Researcher: A phenylalanine sits at the end of an exposed strand in this target, a MaoC-like domain-containing protein. The target sequence is MAQLLRHVRCMATRVTRLRVGDSAEMRKRFTMEEVKAFAELSGDDNPLHTDQDYAANTRFGKCIVHGVLMNGLISAIMGAKLPGEGTIYLSQEIAFRGPLYVGDEAVARVEVLDIRKDKPVVTFATQCFNSSGDLLMDGKGKVMIPKDTHANSIEQADN

The starting minibinder is MIRMRQTARFYNADGEKIGIVTFEYDNTPEGKFEAEVMVRSKIGELTKQGNYVQSIKMEFEIIEQ

Backbone model:
């Protein structure tokens, strides 16, 4: 069984060139089964995430997804799509703006804000929305990218 | 193999630092997943103490062996 997960993880890609304004997104609906599995693995058993009766008596009214799971989608985009394989985080800032309800779809999005010419360092805007378009999480990420991707990116900017 | 050190600082709505965690991990899919779990575990700890985490700032260092 673990062999299937290992085979899937070999699918990461790498872009050859980046431009300011390039973007990518990933959509995910977190099921209660996934939320419960994460609660068990992380040790965060706060009933707000997994106990419908408990959550019904909070201001949220329903179970909510752990905020870090939304950031997991950002990491997945960065590692698999844009910039893709070879990306290393240098810093990240995250602000939580609202809840994602279990069963609702999250839309994670990244966008290139800045590409340094002197170093292979790229700054991304990072955001997560619910299916209604409400902003749930925003921030920035600075990453180091492979040198060949960087060289291609600054060469294109010179025209 | 690239090994990382991560420091995460946690802030409340007033911008006050309410927590900090530092840990190391291998820059592999498995290590990165464990790093995400470490950050969430700290959020859970802070929440049980009566805090609300509004934002997180993270810094990553490459540690070579």
């Amino acid at each position: 069984m673990a062999q299937l997960l290992r085979h899937v993880r070999c699918m990461a890609t790498r872009v050859t060139r980046l431009r300011v304004g390039d973007s990518a997104e990933m959509r995910k609906r977190f099921t209660m089964e996934e939320v419960k599995a994460f609660a068990e693995l992380s040790g965060d058993d706060n009933p707000l995430h997994t106990d419908q009766d408990y959550a019904a008596n909070t201001r949220f009214g329903k179970c909510i997804v752990h905020g870090v799971l939304m950031n997991g989608l950002i990491s997945a985009i960065m590692g698999a799509k844009l910039p893709g394989e070879g990306t290393i985080y240098l810093s990240q800032e995250i602000a939580f703006r609202g809840p994602l309800y279990v069963g609702d779809e999250a839309v994670a999005r990244v966008e290139v804000l800045d590409i340094r010419k002197d170093k292979p360092v790229v700054t991304f805007a990072t955001q997560c929305f619910n299916s209604s378009g409400d902003l749930l999480m925003d921030g920035k990420g600075k990453v180091m990218i492979p040198k060949d991707t960087h060289a291609n990116s600054i060469e294109q900017a010179d025209n | 193999m690239i090994r990382m050190r991560q420091t995460a600082r946690f802030y409340n709505a007033d911008g006050e630092k309410i927590g900090i965690v530092t840990f190391e991990y291998d820059n592999t899919p498995e290590g990165k997943f464990e790093a995400e779990v470490m950050v969430r575990s700290k959020i859970g700890e802070l929440t049980k103490q009566g805090n609300y985490v509004q934002s997180i700032k993270m810094e990553f260092e490459i540690i070579e062996q």

How do they meet?

Modeller: The binder's third strand pairs with the target strand ending at that residue, Phe96, while its helix lies against target Phe38, Leu41 and Val68. Nothing here has been made or assayed, so all structures and binding effects are predictions.

Researcher: What does Met1Pro do? The binder's Met1 has no steady target contact.

Modeller: The modelled interface is essentially unchanged. Proline makes no lasting contact either.

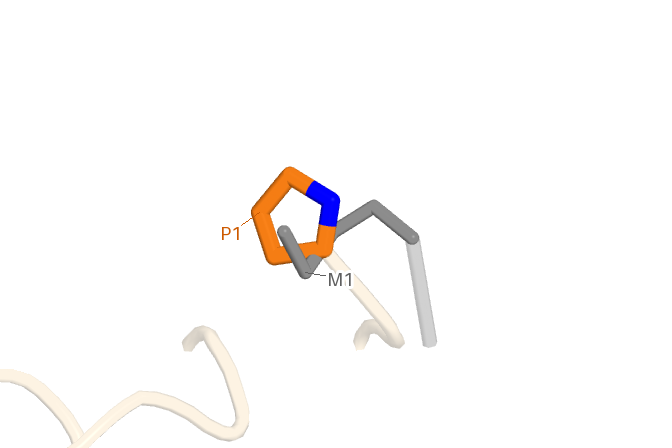
Met1Pro, with the old side chain gray and the new orange; target residues, blue in these close-ups, are too distant to appear. Only one of the repeated predictions is pictured each time, with dashes for its possible hydrogen bonds; some don't hold up in repeat predictions, and the text doesn't count them.

Researcher: And Gln54Asp? In the binder's third strand, Gln54 hydrogen-bonds to target Phe96's backbone through both backbone and side chain.

Modeller: It performs about the same in silico. Aspartate keeps the backbone pairing and swaps the side-chain bond for a salt bridge to target Arg97, perhaps an even trade.

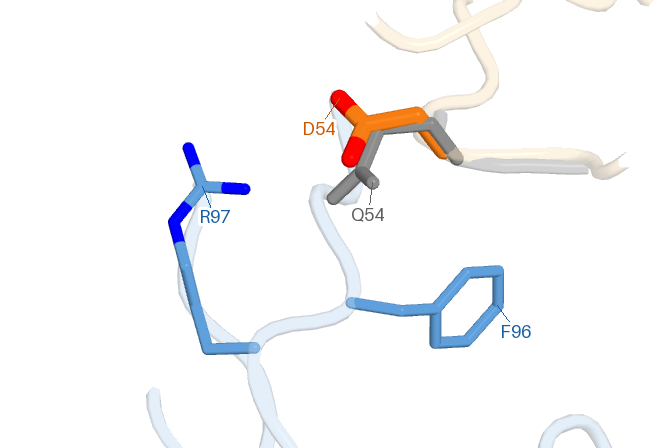
Gln54Asp with target Phe96 and Arg97.

Researcher: Further along, binder Ile56 pairs with target Ile94's backbone and rests against Phe96. What about Ile56Thr?

Modeller: The modelled interface deteriorates sharply. No reliable pose emerges, so new contacts cannot be read. Threonine also suits strands, but is probably too small and polar for this hydrophobic spot.

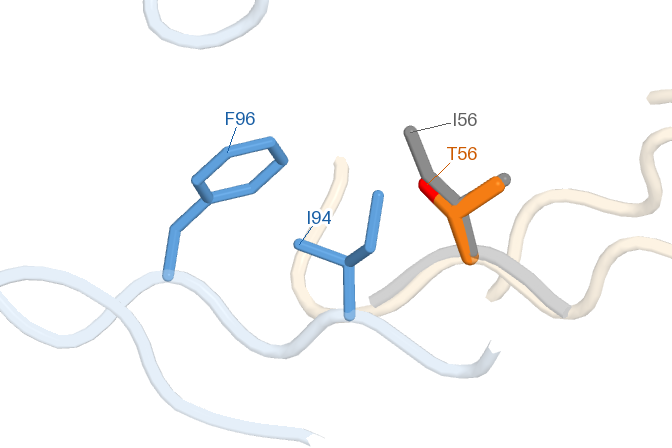
Ile56Thr, overlaid on the earlier design's pose, with target Ile94 and Phe96.

Researcher: Glu59Gln changes a binder strand residue that only grazes target Leu90 and Ser91. Does it matter?

Modeller: The predicted interaction holds level. Glutamine grazes the same residues, suggesting the charge contributes little.

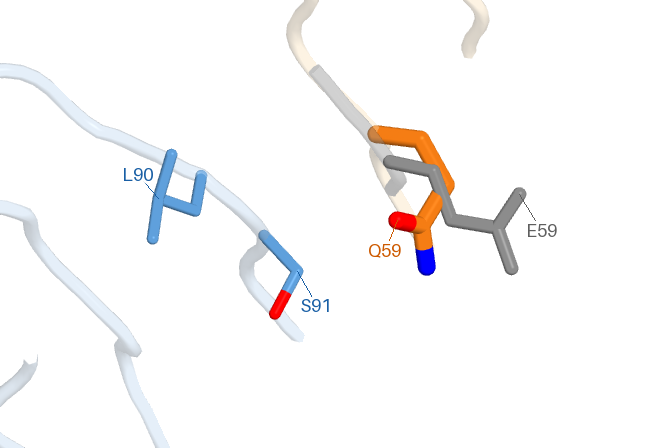
Glu59Gln with target Leu90 and Ser91.

Researcher: Take Glu36Leu + Glu59Asp. In the binder's helix, Glu36 brushes target Val68 and Ser75, while Glu59 skims Leu90 and Ser91.

Modeller: The modelled interaction gets stronger, and this variant becomes the current lead. Leu36 packs against target Phe38 and Val68, while Asp59 stays peripheral. Binder Phe33 also gains contact with Phe38, and Ile56 with Ile94. Leucine plausibly suits that nonpolar patch better than a carboxylate, though the paired substitutions prevent assigning credit.

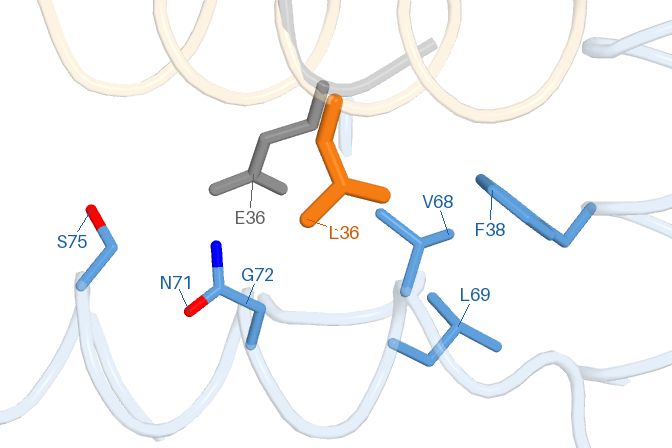
Glu36Leu with target Phe38, Val68, Leu69, Asn71, Gly72 and Ser75.

Researcher: Binder Met58 pairs with target Gln92's backbone and packs against Gln92 and Ile94. How does Met58Phe fare?

Modeller: It matches the current lead in silico. Phenylalanine keeps those contacts, so either large hydrophobic side chain seems to fit.

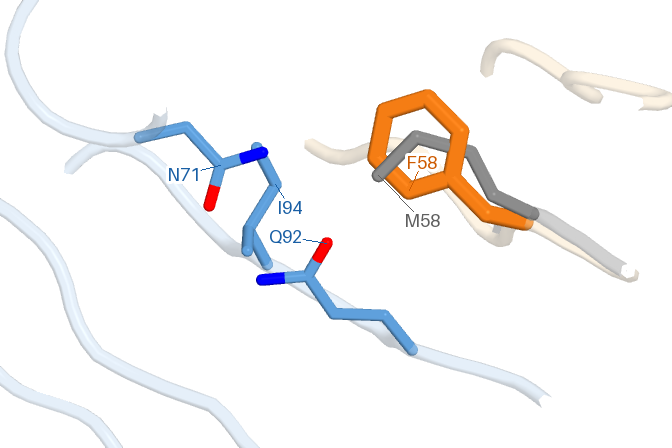
Met58Phe with target Asn71, Gln92 and Ile94.

Researcher: What about Phe33Gln, in the binder's helix, where the ring lies against target Phe38 and Leu41?

Modeller: The modelled interaction gets much weaker. Glutamine touches Leu41 but loses Phe38, although binder Arg40 gains a hydrogen bond to target Ser42. An amide probably cannot replace the ring's broad nonpolar surface.

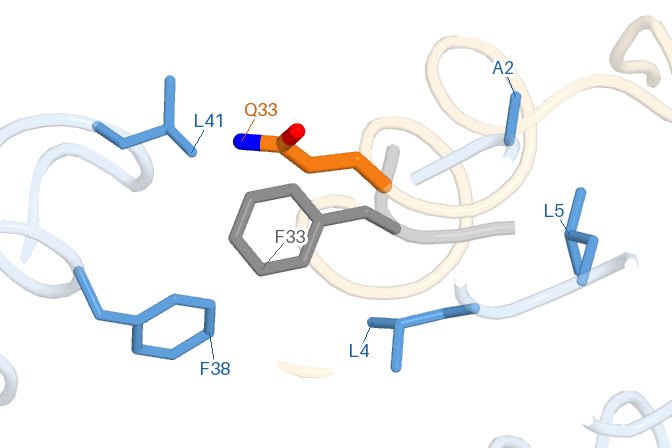
Phe33Gln with target Ala2, Leu4, Leu5, Phe38 and Leu41.

Researcher: Binder Phe60 covers target Tyr89, Leu90 and Ser91, and pairs with Leu90's backbone. What happens with Phe60Pro?

Modeller: This variant underperforms badly in silico. Proline still touches Tyr89 and Leu90, but the backbone bond and Ser91 contact vanish. Binder Met4 also leaves target Ile88, while Lys57 picks up target Glu93. Proline lacks a backbone NH and likely disrupts the pairing, though losing the aromatic ring may matter too.

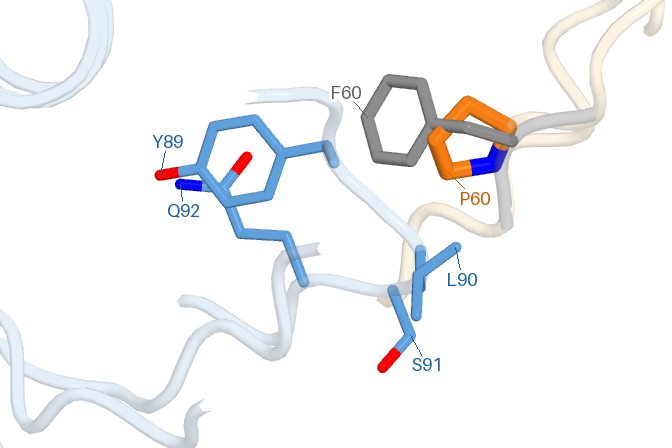
Phe60Pro with target Tyr89, Leu90, Ser91 and Gln92.

Researcher: And Phe33Ile + Met58Gln? Binder Phe33 contacts target Phe38 and Leu41, and Met58 lies against Gln92 and Ile94.

Modeller: The modelled interface deteriorates greatly. Ile33 touches target Met1 and Leu5 instead. Gln58 keeps the backbone pairing and adds a hydrogen bond to Gln92, but loses the packing. New contacts from binder Arg40 to target Asp44 and binder Lys57 to target Glu93 do not compensate. Lost hydrophobic contact at either position could be responsible.

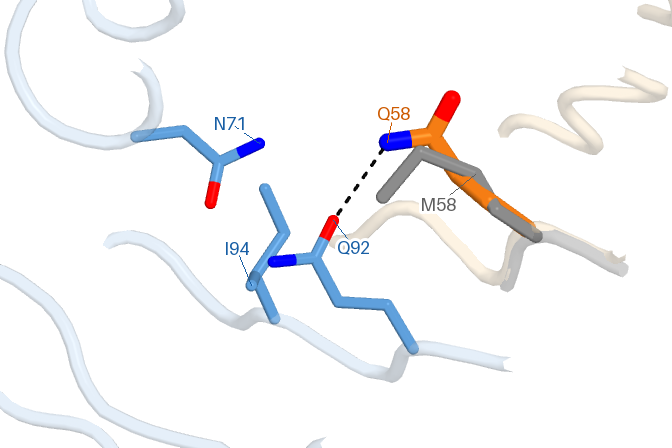
Met58Gln with target Asn71, Gln92 and Ile94.

Researcher: The current lead's Leu36 nestles against target Phe38 and Val68. What does Leu36Gln do?

Modeller: The predicted interaction is far weaker. Glutamine finds no steady partner, and binder Ile56 loses its packing against target Ile94. This isolates position 36 and suggests it needs a nonpolar side chain, since neither glutamate nor glutamine packs there.

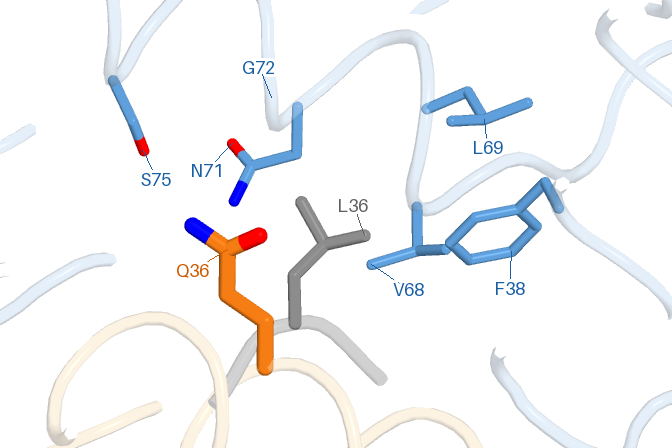
Leu36Gln with target Phe38, Val68, Leu69, Asn71, Gly72 and Ser75.

Researcher: One helical turn on, binder Val39 also rests on target Val68. How about Val39Leu?

Modeller: It outperforms the current lead in silico and replaces it. Leucine only brushes Val68, while binder Arg40 gains packing against target Asp44. The contacts do not clearly explain the gain; leucine's greater preference for helices may contribute.

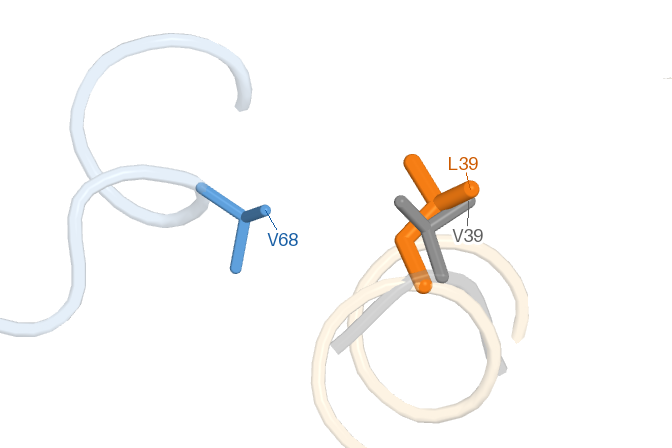
Val39Leu with target Val68.

Researcher: Consider Lys32Ser + Val53Tyr. The binder's helical Lys32 skims target Ser75 and Gly79, and its loop residue Val53 grazes Phe96.

Modeller: The modelled interaction gets weaker. Ser32 has no steady contact, and Tyr53 packs against Phe96, but binder Gln54 loses its side-chain bond to that residue's backbone. Tyrosine may crowd its neighbour, though either substitution could be the cause.

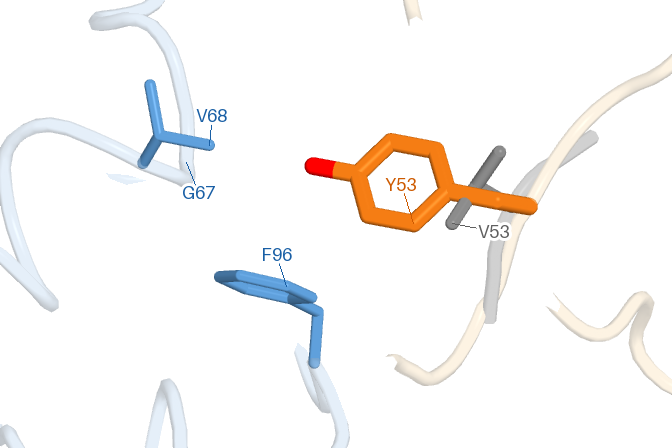
Val53Tyr with target Gly67, Val68 and Phe96.

Researcher: What of Gln54Lys, given binder Gln54's hydrogen bonds to target Phe96's backbone?

Modeller: There is no real change in silico. Lysine keeps the bonds, though it brings a positive charge near target Arg97. With aspartate also tolerated, charge seems unimportant here.

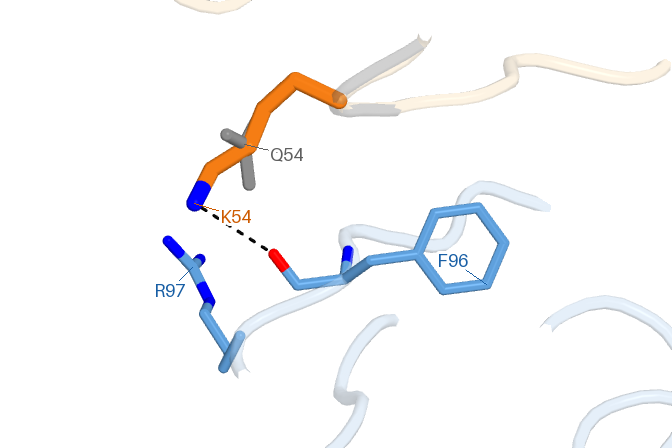
Gln54Lys with target Phe96 and Arg97.

Researcher: Gly44 in the binder's helix has no steady target contact. What comes of Gly44Ala?

Modeller: The modelled interface stays about as good. Alanine touches target Asp44, and binder Ser41 gains a hydrogen bond to target Ser42's backbone, but these additions apparently count for little.

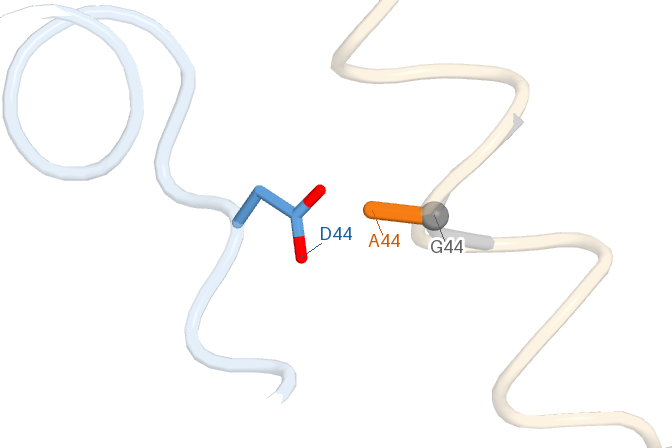
Gly44Ala with target Asp44.

Researcher: On the same helix, binder Lys48 forms a salt bridge with target Asp45. And Lys48Arg?

Modeller: Predicted binding is about the same. Arginine loses the bridge and merely brushes target Gly43, suggesting the ion pair is dispensable.

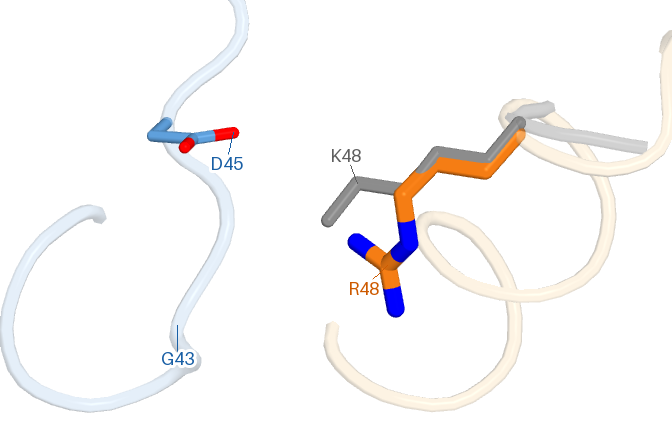
Lys48Arg with target Gly43 and Asp45.

Researcher: Binder Arg40 packs against target Phe38, Ser42, Asp44, His66 and Val68, with a salt bridge to Asp44. What does Arg40Gln do?

Modeller: The modelled interface improves, making this the current lead. Glutamine retains the packing except at Asp44, to which it now hydrogen-bonds, and adds a bond to Val68's backbone. Binder Pro29, Phe33 and Leu39 gain contacts with target Arg9, Met1 and Val68 respectively, while binder Leu36 and Val37 lose Phe38. A shorter, neutral amide may fit this pocket more easily while still satisfying its polar groups.

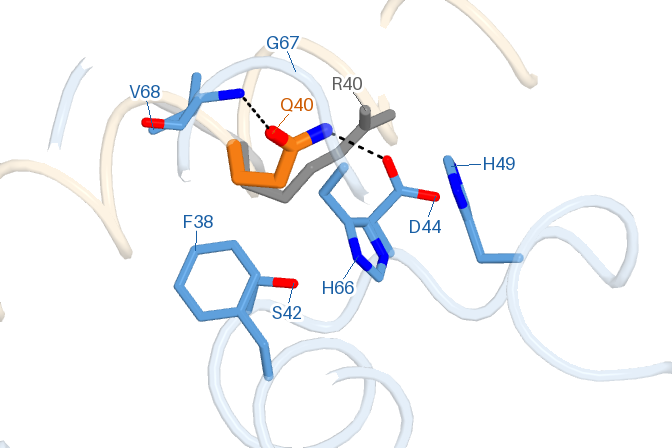
Arg40Gln with target Phe38, Ser42, Asp44, His49, His66, Gly67 and Val68.

Researcher: How does Gln54Lys fare on this background, where binder Gln54 still bonds to target Phe96's backbone?

Modeller: It draws level with the current lead in silico and is not kept. Lysine again preserves those bonds near target Arg97. Binder Pro29 and Phe33 lose their contacts with target Arg9 and Met1, so these are probably minor.

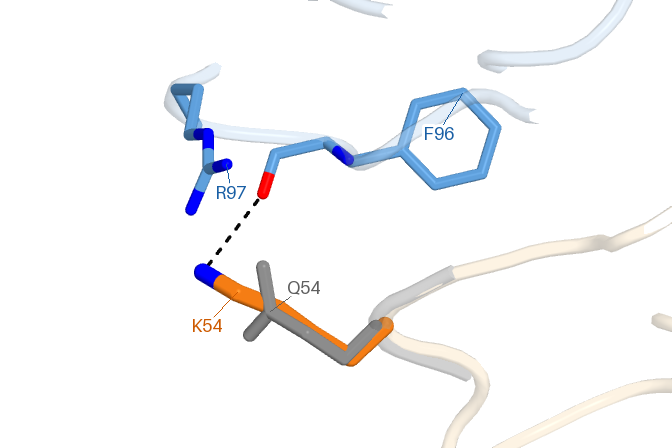
Gln54Lys in the Gln40 design, with target Phe96 and Arg97.

Researcher: Which design comes out best overall?

Modeller: The one carrying Glu36Leu + Val39Leu + Arg40Gln + Glu59Asp. It far outperforms the start in silico, with a confidently predicted interface. Its sequence is MIRMRQTARFYNADGEKIGIVTFEYDNTPEGKFEALVMLQSKIGELTKQGNYVQSIKMDFEIIEQ

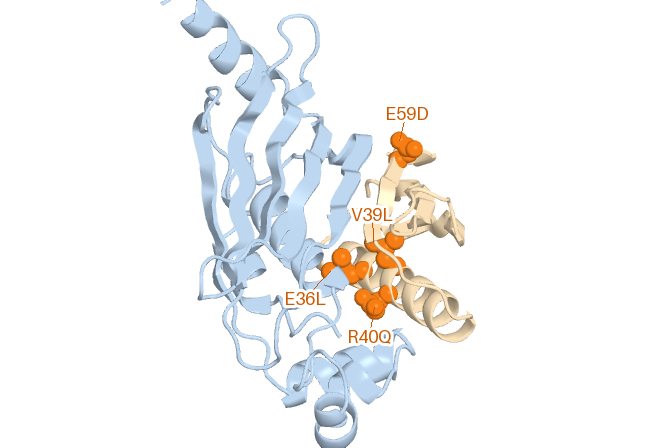
The final complex, with the target pale blue, the binder pale orange and side chains that differ from the start as orange spheres.

Researcher: So what does this target want from a binder?

Modeller: The predictions favor a strand that pairs along target Leu90 to Phe96 and offers hydrophobic side chains: isoleucine at binder position 56, methionine or phenylalanine at 58, and phenylalanine at 60. On the binder's helix, they favor Phe33 against target Phe38 and Leu41, Leu36 and Leu39 by target Val68, and a neutral hydrogen-bonding Gln40 reaching target Asp44 and Val68's backbone. Binder positions 1, 44, 48, 54 and 59 tolerate the substitutions tried, and salt bridges bring no clear predicted advantage. The things to avoid are polar side chains at binder positions 33, 36 and 56, and proline in the pairing strand.